The target is a flavodoxin-like fold domain-containing protein from Pseudomonadota.

Target sequence: MKEVLKESDQLIDELIAADIVVIGTPLYNFGMPAALKAWIDQIVRPERTVEFDDSNPIDPYVPMLTDRERHAVVLTARGGVNMAPGEEMAHMNHLEPHLATALAFIGITRIHYIAIEGQGSGWRGIGQVGD

Starting minibinder sequence: MEEDFDPKFKAIIILFFREEDDTEALDLLKDIIAEASKVGTLKERQEFFEKLKKKAEKSRIKVIN

Here is the predicted structure of the unmutated complex.
């Protein structure tokens, strides 16, 4: 039991010490890769990143990562286009809304998304010069 | 001799790309890491995010606030 939580504690300790979390992820099958979900499951922890306060019975969960301003930068690549909020294909993008909810739940509410869309034969726009 | 940059501003990087998905995203991440390691004040933090937004616009990358 103690060793099962050791990796989670290490990830949480790194996150608590950080001012910026940079997350690089593809959009797979309308959502996040399984490994990103596993990371979320490791960092959302009672009494470490979220606490319970039953004084608000509708929303009793209180984020704990609020001692300073933390930012997330989410770099995504996806094959689809027009998948940002308010765009024609936004309903197909379950990665960014899911990740935003999980991060806000623990107290990280300033999230900056960078997306490369329309990947049919390779990446465009990130690190690429010319074209 | 002390370390020339004492990181007042810590960044962690977590990648979920497969090997085939991307060298070009990794190049942008290297730039982001380099800039993040220089940031120590609230003003510098704000400037960092503004620079990041400008880089995204220049590269036809969407920044979603």

The structures and effects described here are predictions from a structural model, plausible but untested by experiment.

## Position 11

Q: What does valine in place of the binder's Ala11 do?

A: It is predicted to be beneficial. Alanine, in the binder's first strand, only grazes the target's Ile20, while valine rests firmly against it. The larger, strand-friendly side chain probably improves the hydrophobic fit. This variant becomes the baseline.

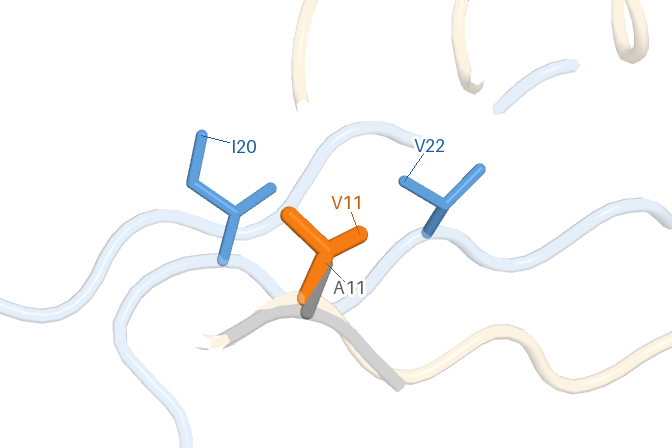
Valine in place of Ala11 near Ile20 and Val22, with the old side chain gray, the new one orange and target residues blue. In every panel, a dashed line is a polar contact in that particular model; the text follows the consensus of the predictions, so the two can differ.

## Position 14

Q: How does methionine in place of the binder's Ile14 fare?

A: The substitution is predicted to be neutral. Both strand residues form backbone hydrogen bonds with the target's Val22 and Gly24 and lean on its Trp39, so either hydrophobic shape seems to serve. Ile14 stays.

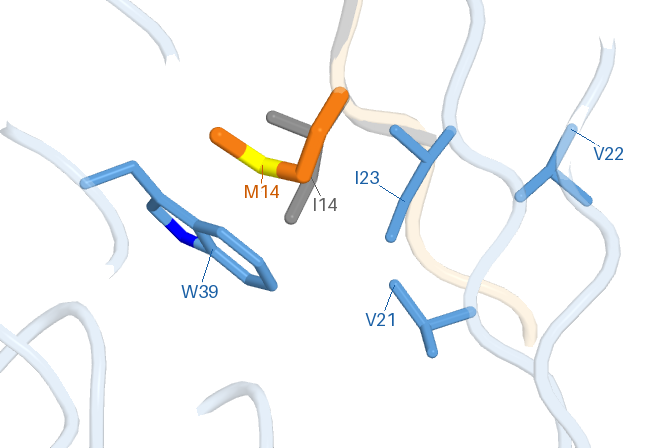
Methionine in place of Ile14, with the target's Val21, Val22, Ile23 and Trp39.

## Position 64

Q: What about tyrosine in place of Ile64, in the binder's second strand?

A: The prediction is beneficial. In the baseline, isoleucine makes no lasting contact with the target. Tyrosine hydrogen-bonds to the target's Arg78 and Glu96, nestles against Ala84, Pro85, Tyr113 and Ala115, and pairs backbones with Tyr113. A ring with a polar tip seems well matched to this mixed surface. Tyr64 joins the baseline.

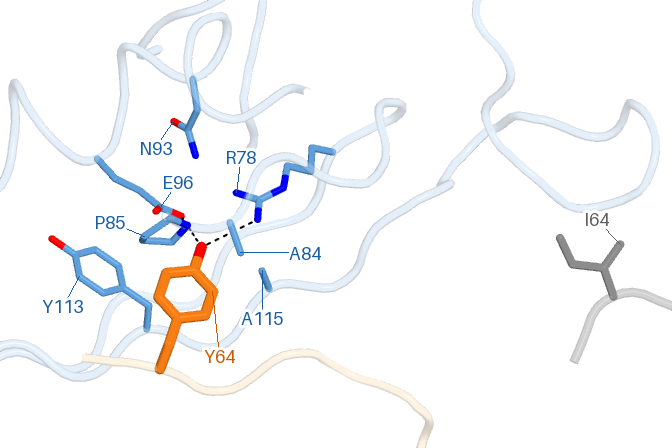
Tyrosine in place of Ile64 near the target's Arg78, Glu96 and Tyr113, with the old binder overlaid on the new pose.

## Position 49

Q: What happens with lysine in place of the binder's Phe49?

A: This variant is predicted to be deleterious. From the second helix, phenylalanine covers the target's Ile20, His71 and His112. Lysine keeps no stable contact, and its flexible, charged chain is probably a poor replacement for a broad ring. Phe49 stays.

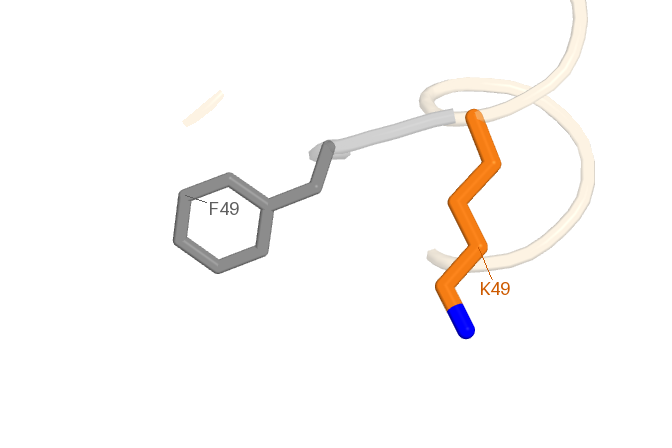
Lysine in place of Phe49, with the old binder overlaid on the new pose and no target residue near enough to draw.

## Position 48

Q: How does leucine in place of the binder's Phe48 compare?

A: It is predicted to be deleterious. Phenylalanine reaches from the second helix to the target's Ile20, and leucine lets that contact go. Both are hydrophobic, so size or shape is the likely difference. The baseline is unchanged.

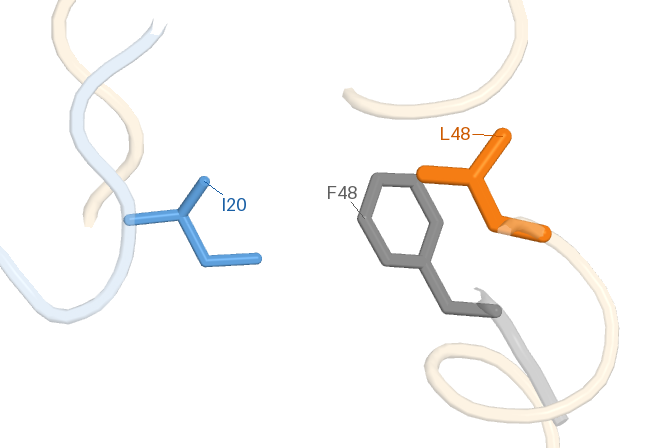
Leucine in place of Phe48, with the target's Ile20.

## Positions 16 and 64

Q: What if the binder has methionine in place of Phe16 and valine in place of Tyr64?

A: Together they are predicted to be neutral. In the loop, methionine keeps the backbone bond to the target's Gly24 and contact with Thr25, Ala35 and Leu36, but trades Ile23 and Trp39 for Pro33. Valine gives up tyrosine's whole network and touches the target's Gly127 instead. The binder also shifts on the target, and the contacts don't explain why these losses cost so little. Neither substitution is kept.

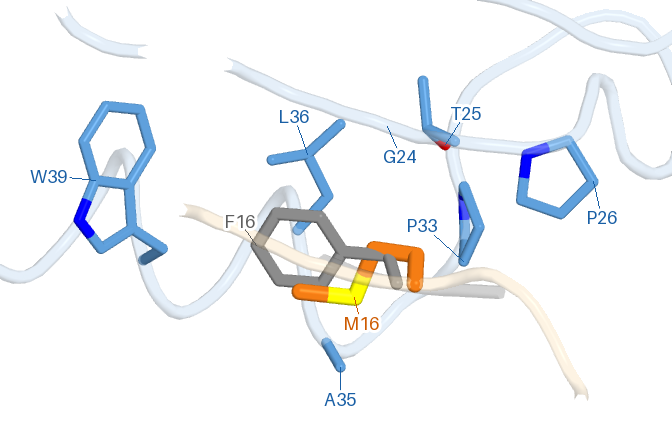
Methionine in place of Phe16, with the target's Thr25, Pro33, Ala35, Leu36 and Trp39.

## Position 63

Q: What does tyrosine in place of the binder's Val63 do?

A: A beneficial effect is predicted. Valine, in the second strand, only brushes the target's Tyr113 and Ile114. Tyrosine lies against His112 and Ile114 and hydrogen-bonds to His112, so its added reach and hydroxyl probably both help. It enters the baseline.

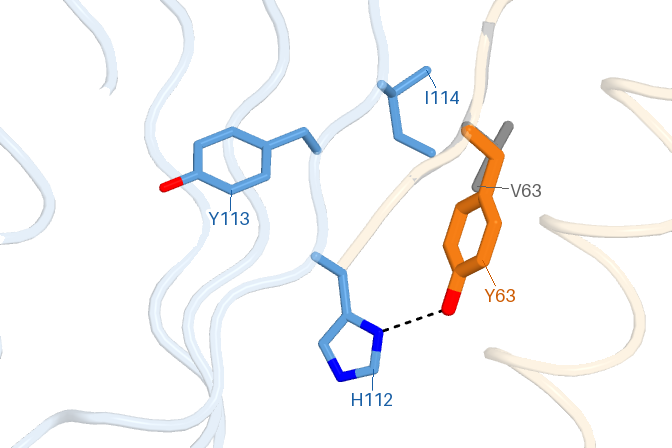
Tyrosine in place of Val63, with the target's His112, Tyr113 and Ile114.

## Position 45

Q: What is the effect of glutamate in place of the binder's Arg45?

A: The change is predicted to be deleterious. Arginine, on the second helix, lies along the target's Ile20 and His71 and forms a salt bridge with Glu69. Glutamate offers only a hydrogen bond to His71, and its negative charge likely suits this acidic neighborhood poorly. Arg45 remains.

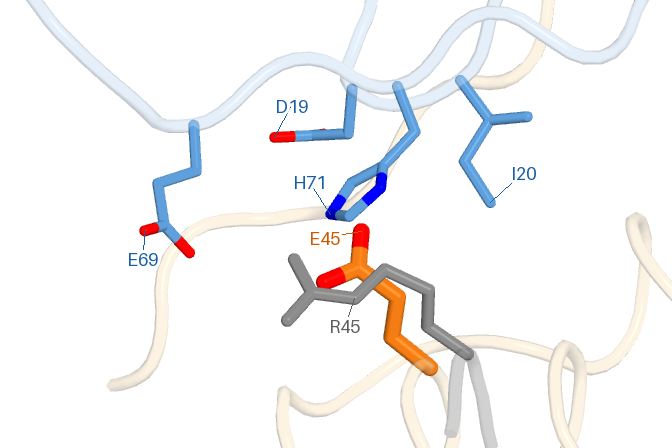
Glutamate in place of Arg45, with the target's Asp19, Ile20, Glu69 and His71.

## Position 24

Q: How about leucine in place of Glu24, in the binder's first helix?

A: This is predicted to be deleterious. Glutamate has no persistent partner on the target, whereas leucine meets its Ile116. However, the binder's Leu29 loses Ile116 and its Ile33 loses the target's Leu75. Other contacts form, so the cause is unclear, though the helix may sit less well. Glu24 is retained.

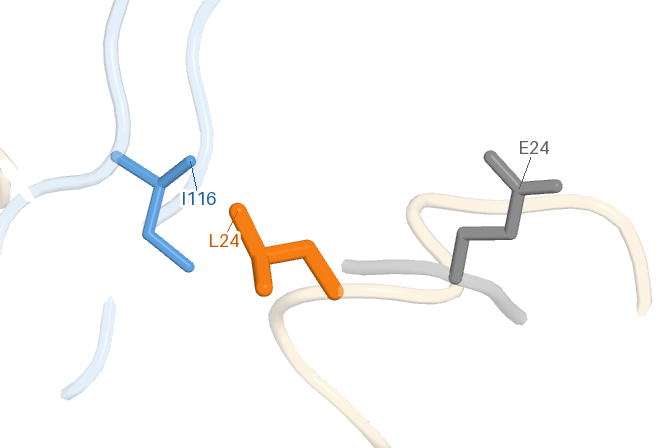
Leucine in place of Glu24 near the target's Ile116, with the old binder overlaid on the new pose.

## Positions 17 and 49

Q: What follows from leucine in place of Phe17 and glutamine in place of Phe49 on the binder?

A: The pair is predicted to be strongly deleterious. Leucine preserves the loop's contacts with the target's Gly24, Thr25 and Pro26. Glutamine holds on to His112 but loses His71 and Val73. That casts suspicion on position 49, although the two effects cannot be separated. Both phenylalanines stay.

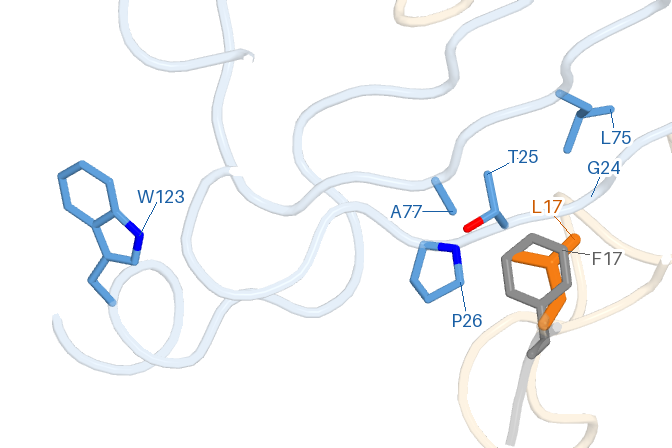
Leucine in place of Phe17, with the target's Gly24, Thr25 and Pro26.

## Position 18

Q: How does tyrosine in place of the binder's Arg18 fare?

A: The predicted effect is deleterious. Both loop residues rest against the target's Tyr28, but only arginine hydrogen-bonds to it here. Losing that bond may account for the decline. The baseline keeps Arg18.

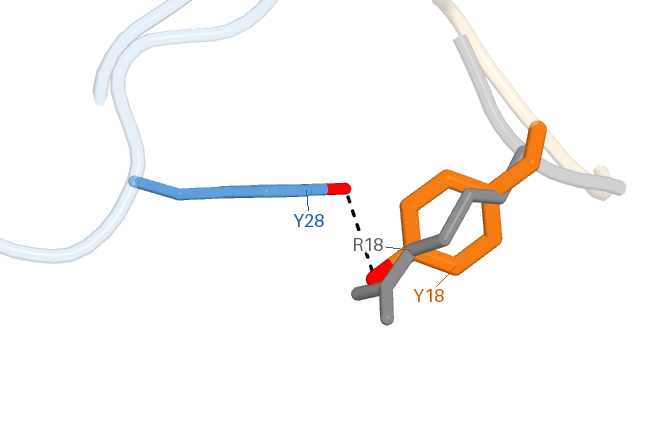
Tyrosine in place of Arg18, with the target's Tyr28.

## Position 17

Q: What does asparagine in place of the binder's Phe17 do?

A: It is predicted to be deleterious. Phenylalanine sits snugly over the target's Gly24, Thr25 and Pro26, which the smaller, polar asparagine merely skims. The binder's nearby Asp21 also loses its hydrogen bond to the target's Tyr28. Nonpolar bulk seems useful here, and Phe17 stays.

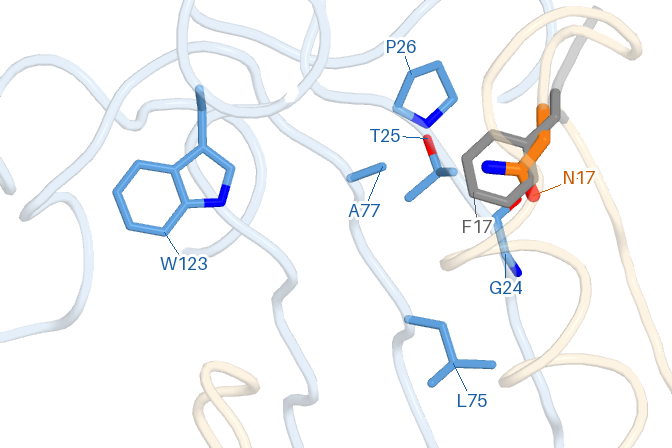
Asparagine in place of Phe17, with the target's Gly24, Thr25 and Pro26.

## Position 49

Q: What happens with serine in place of the binder's Phe49?

A: A strongly deleterious effect is predicted. The ring's contacts with the target's His71, Val73 and His112 dwindle to a faint touch on His112. As with lysine and glutamine, a polar side chain appears unable to cover this patch. The baseline stands.

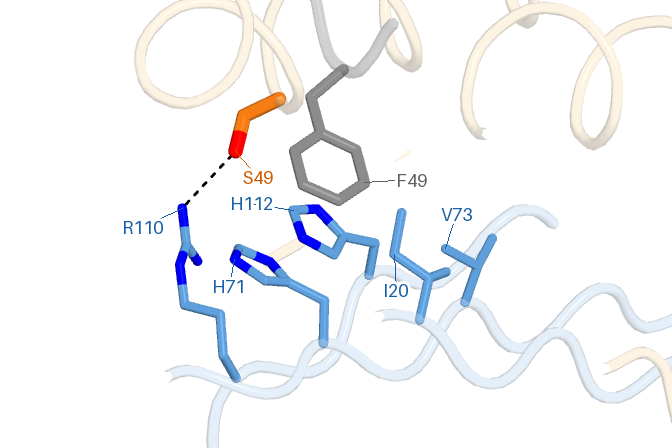
Serine in place of Phe49, with the target's Ile20, His71, Val73 and His112.

## Position 17

Q: And proline in place of the binder's Phe17?

A: The substitution is predicted to be deleterious. Proline loses the target's Thr25 and Pro26 and scarcely reaches Gly24. Like asparagine, it is probably too small, and it may also constrain the loop. Phe17 remains.

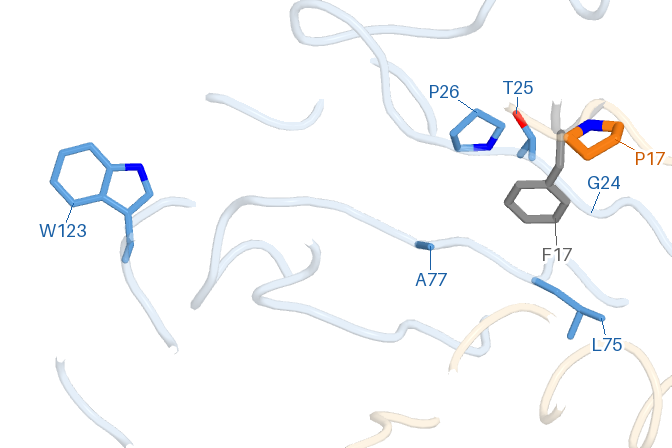
Proline in place of Phe17, with the target's Gly24, Thr25 and Pro26.

## Position 62

Q: What is the effect of glutamate in place of the binder's Lys62?

A: It is predicted to be deleterious. Lysine, in the second strand, forms salt bridges with the target's Glu87 and Glu117. Glutamate keeps the backbone bond to Ala115 but brings a negative charge beside those acids, likely turning attraction into repulsion. Lys62 stays.

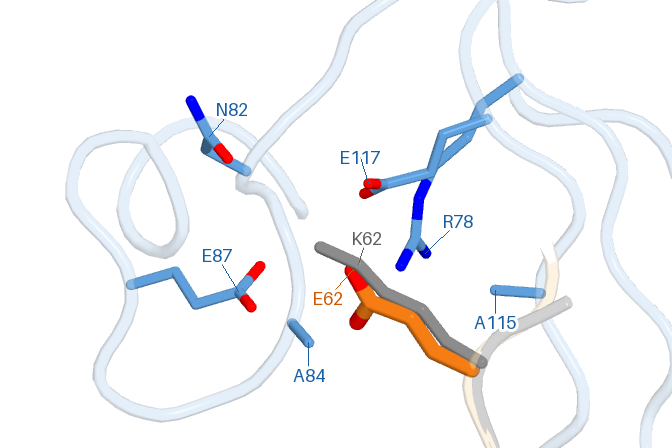
Glutamate in place of Lys62, with the target's Glu87, Ala115 and Glu117.

## Positions 9 and 65

Q: What if the binder has valine in place of Phe9 and glutamine in place of Asn65?

A: The combination is predicted to be beneficial. Just before the first strand, valine keeps contact with the target's Asp19 but drops Ile20. At the binder's C-terminus, asparagine only grazes the target's Ile111, His112 and Tyr113, while the longer glutamine settles against His112. Neither substitution is tested alone, so the credit cannot be assigned. Both are carried forward.

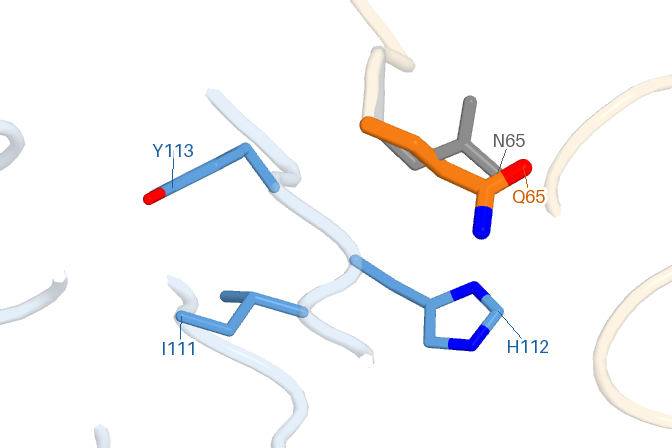
Glutamine in place of Asn65, with the target's Ile111, His112 and Tyr113.

## The final design

This last variant is the best overall, and is predicted to be far better than the starting binder. Its new residues are Val9, Val11, Tyr63, Tyr64 and Gln65.

Final sequence: MEEDFDPKVKVIIILFFREEDDTEALDLLKDIIAEASKVGTLKERQEFFEKLKKKAEKSRIKYYQ

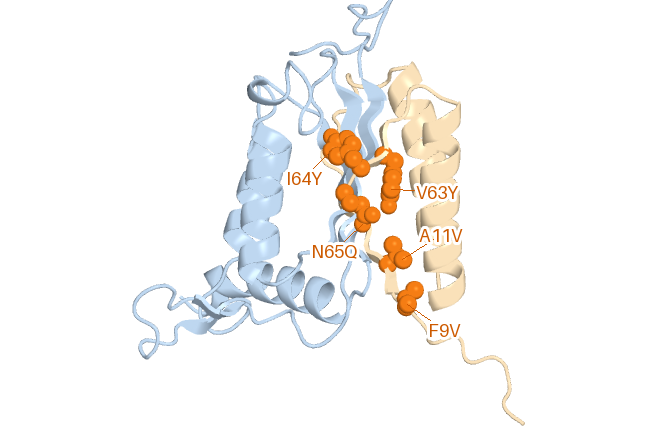
The final complex, with the target pale blue, the binder pale orange and the side chains that differ from the start as orange spheres.

## What this target wants

The predictions favor a binder that pairs backbones with two stretches of the target: binder residues 10 to 16 along Asp19 to Gly24, and 62 to 64 along Tyr113 to Ala115.

Hydrophobic side chains fill in around them. On the binder, that means valine at 11, isoleucine or methionine at 14, and bulky nonpolar residues at 16 and 17. Phenylalanine is preferred at 48 and especially at 49, against the target's His71 and His112. Tyrosines at 63 and 64 combine packing with hydrogen bonds, although a shifted variant with Met16 does about as well without Tyr64.

Positive charge is favored at binder positions 45 and 62, facing the target's Glu69 and its Glu87 and Glu117 respectively, and arginine suits position 18 beside the target's Tyr28.

The predictions argue against acids at 45 or 62, polar residues at 49, and asparagine or proline at 17. Leucine at 24 adds a caution: a new hydrophobic contact does not by itself make a better design.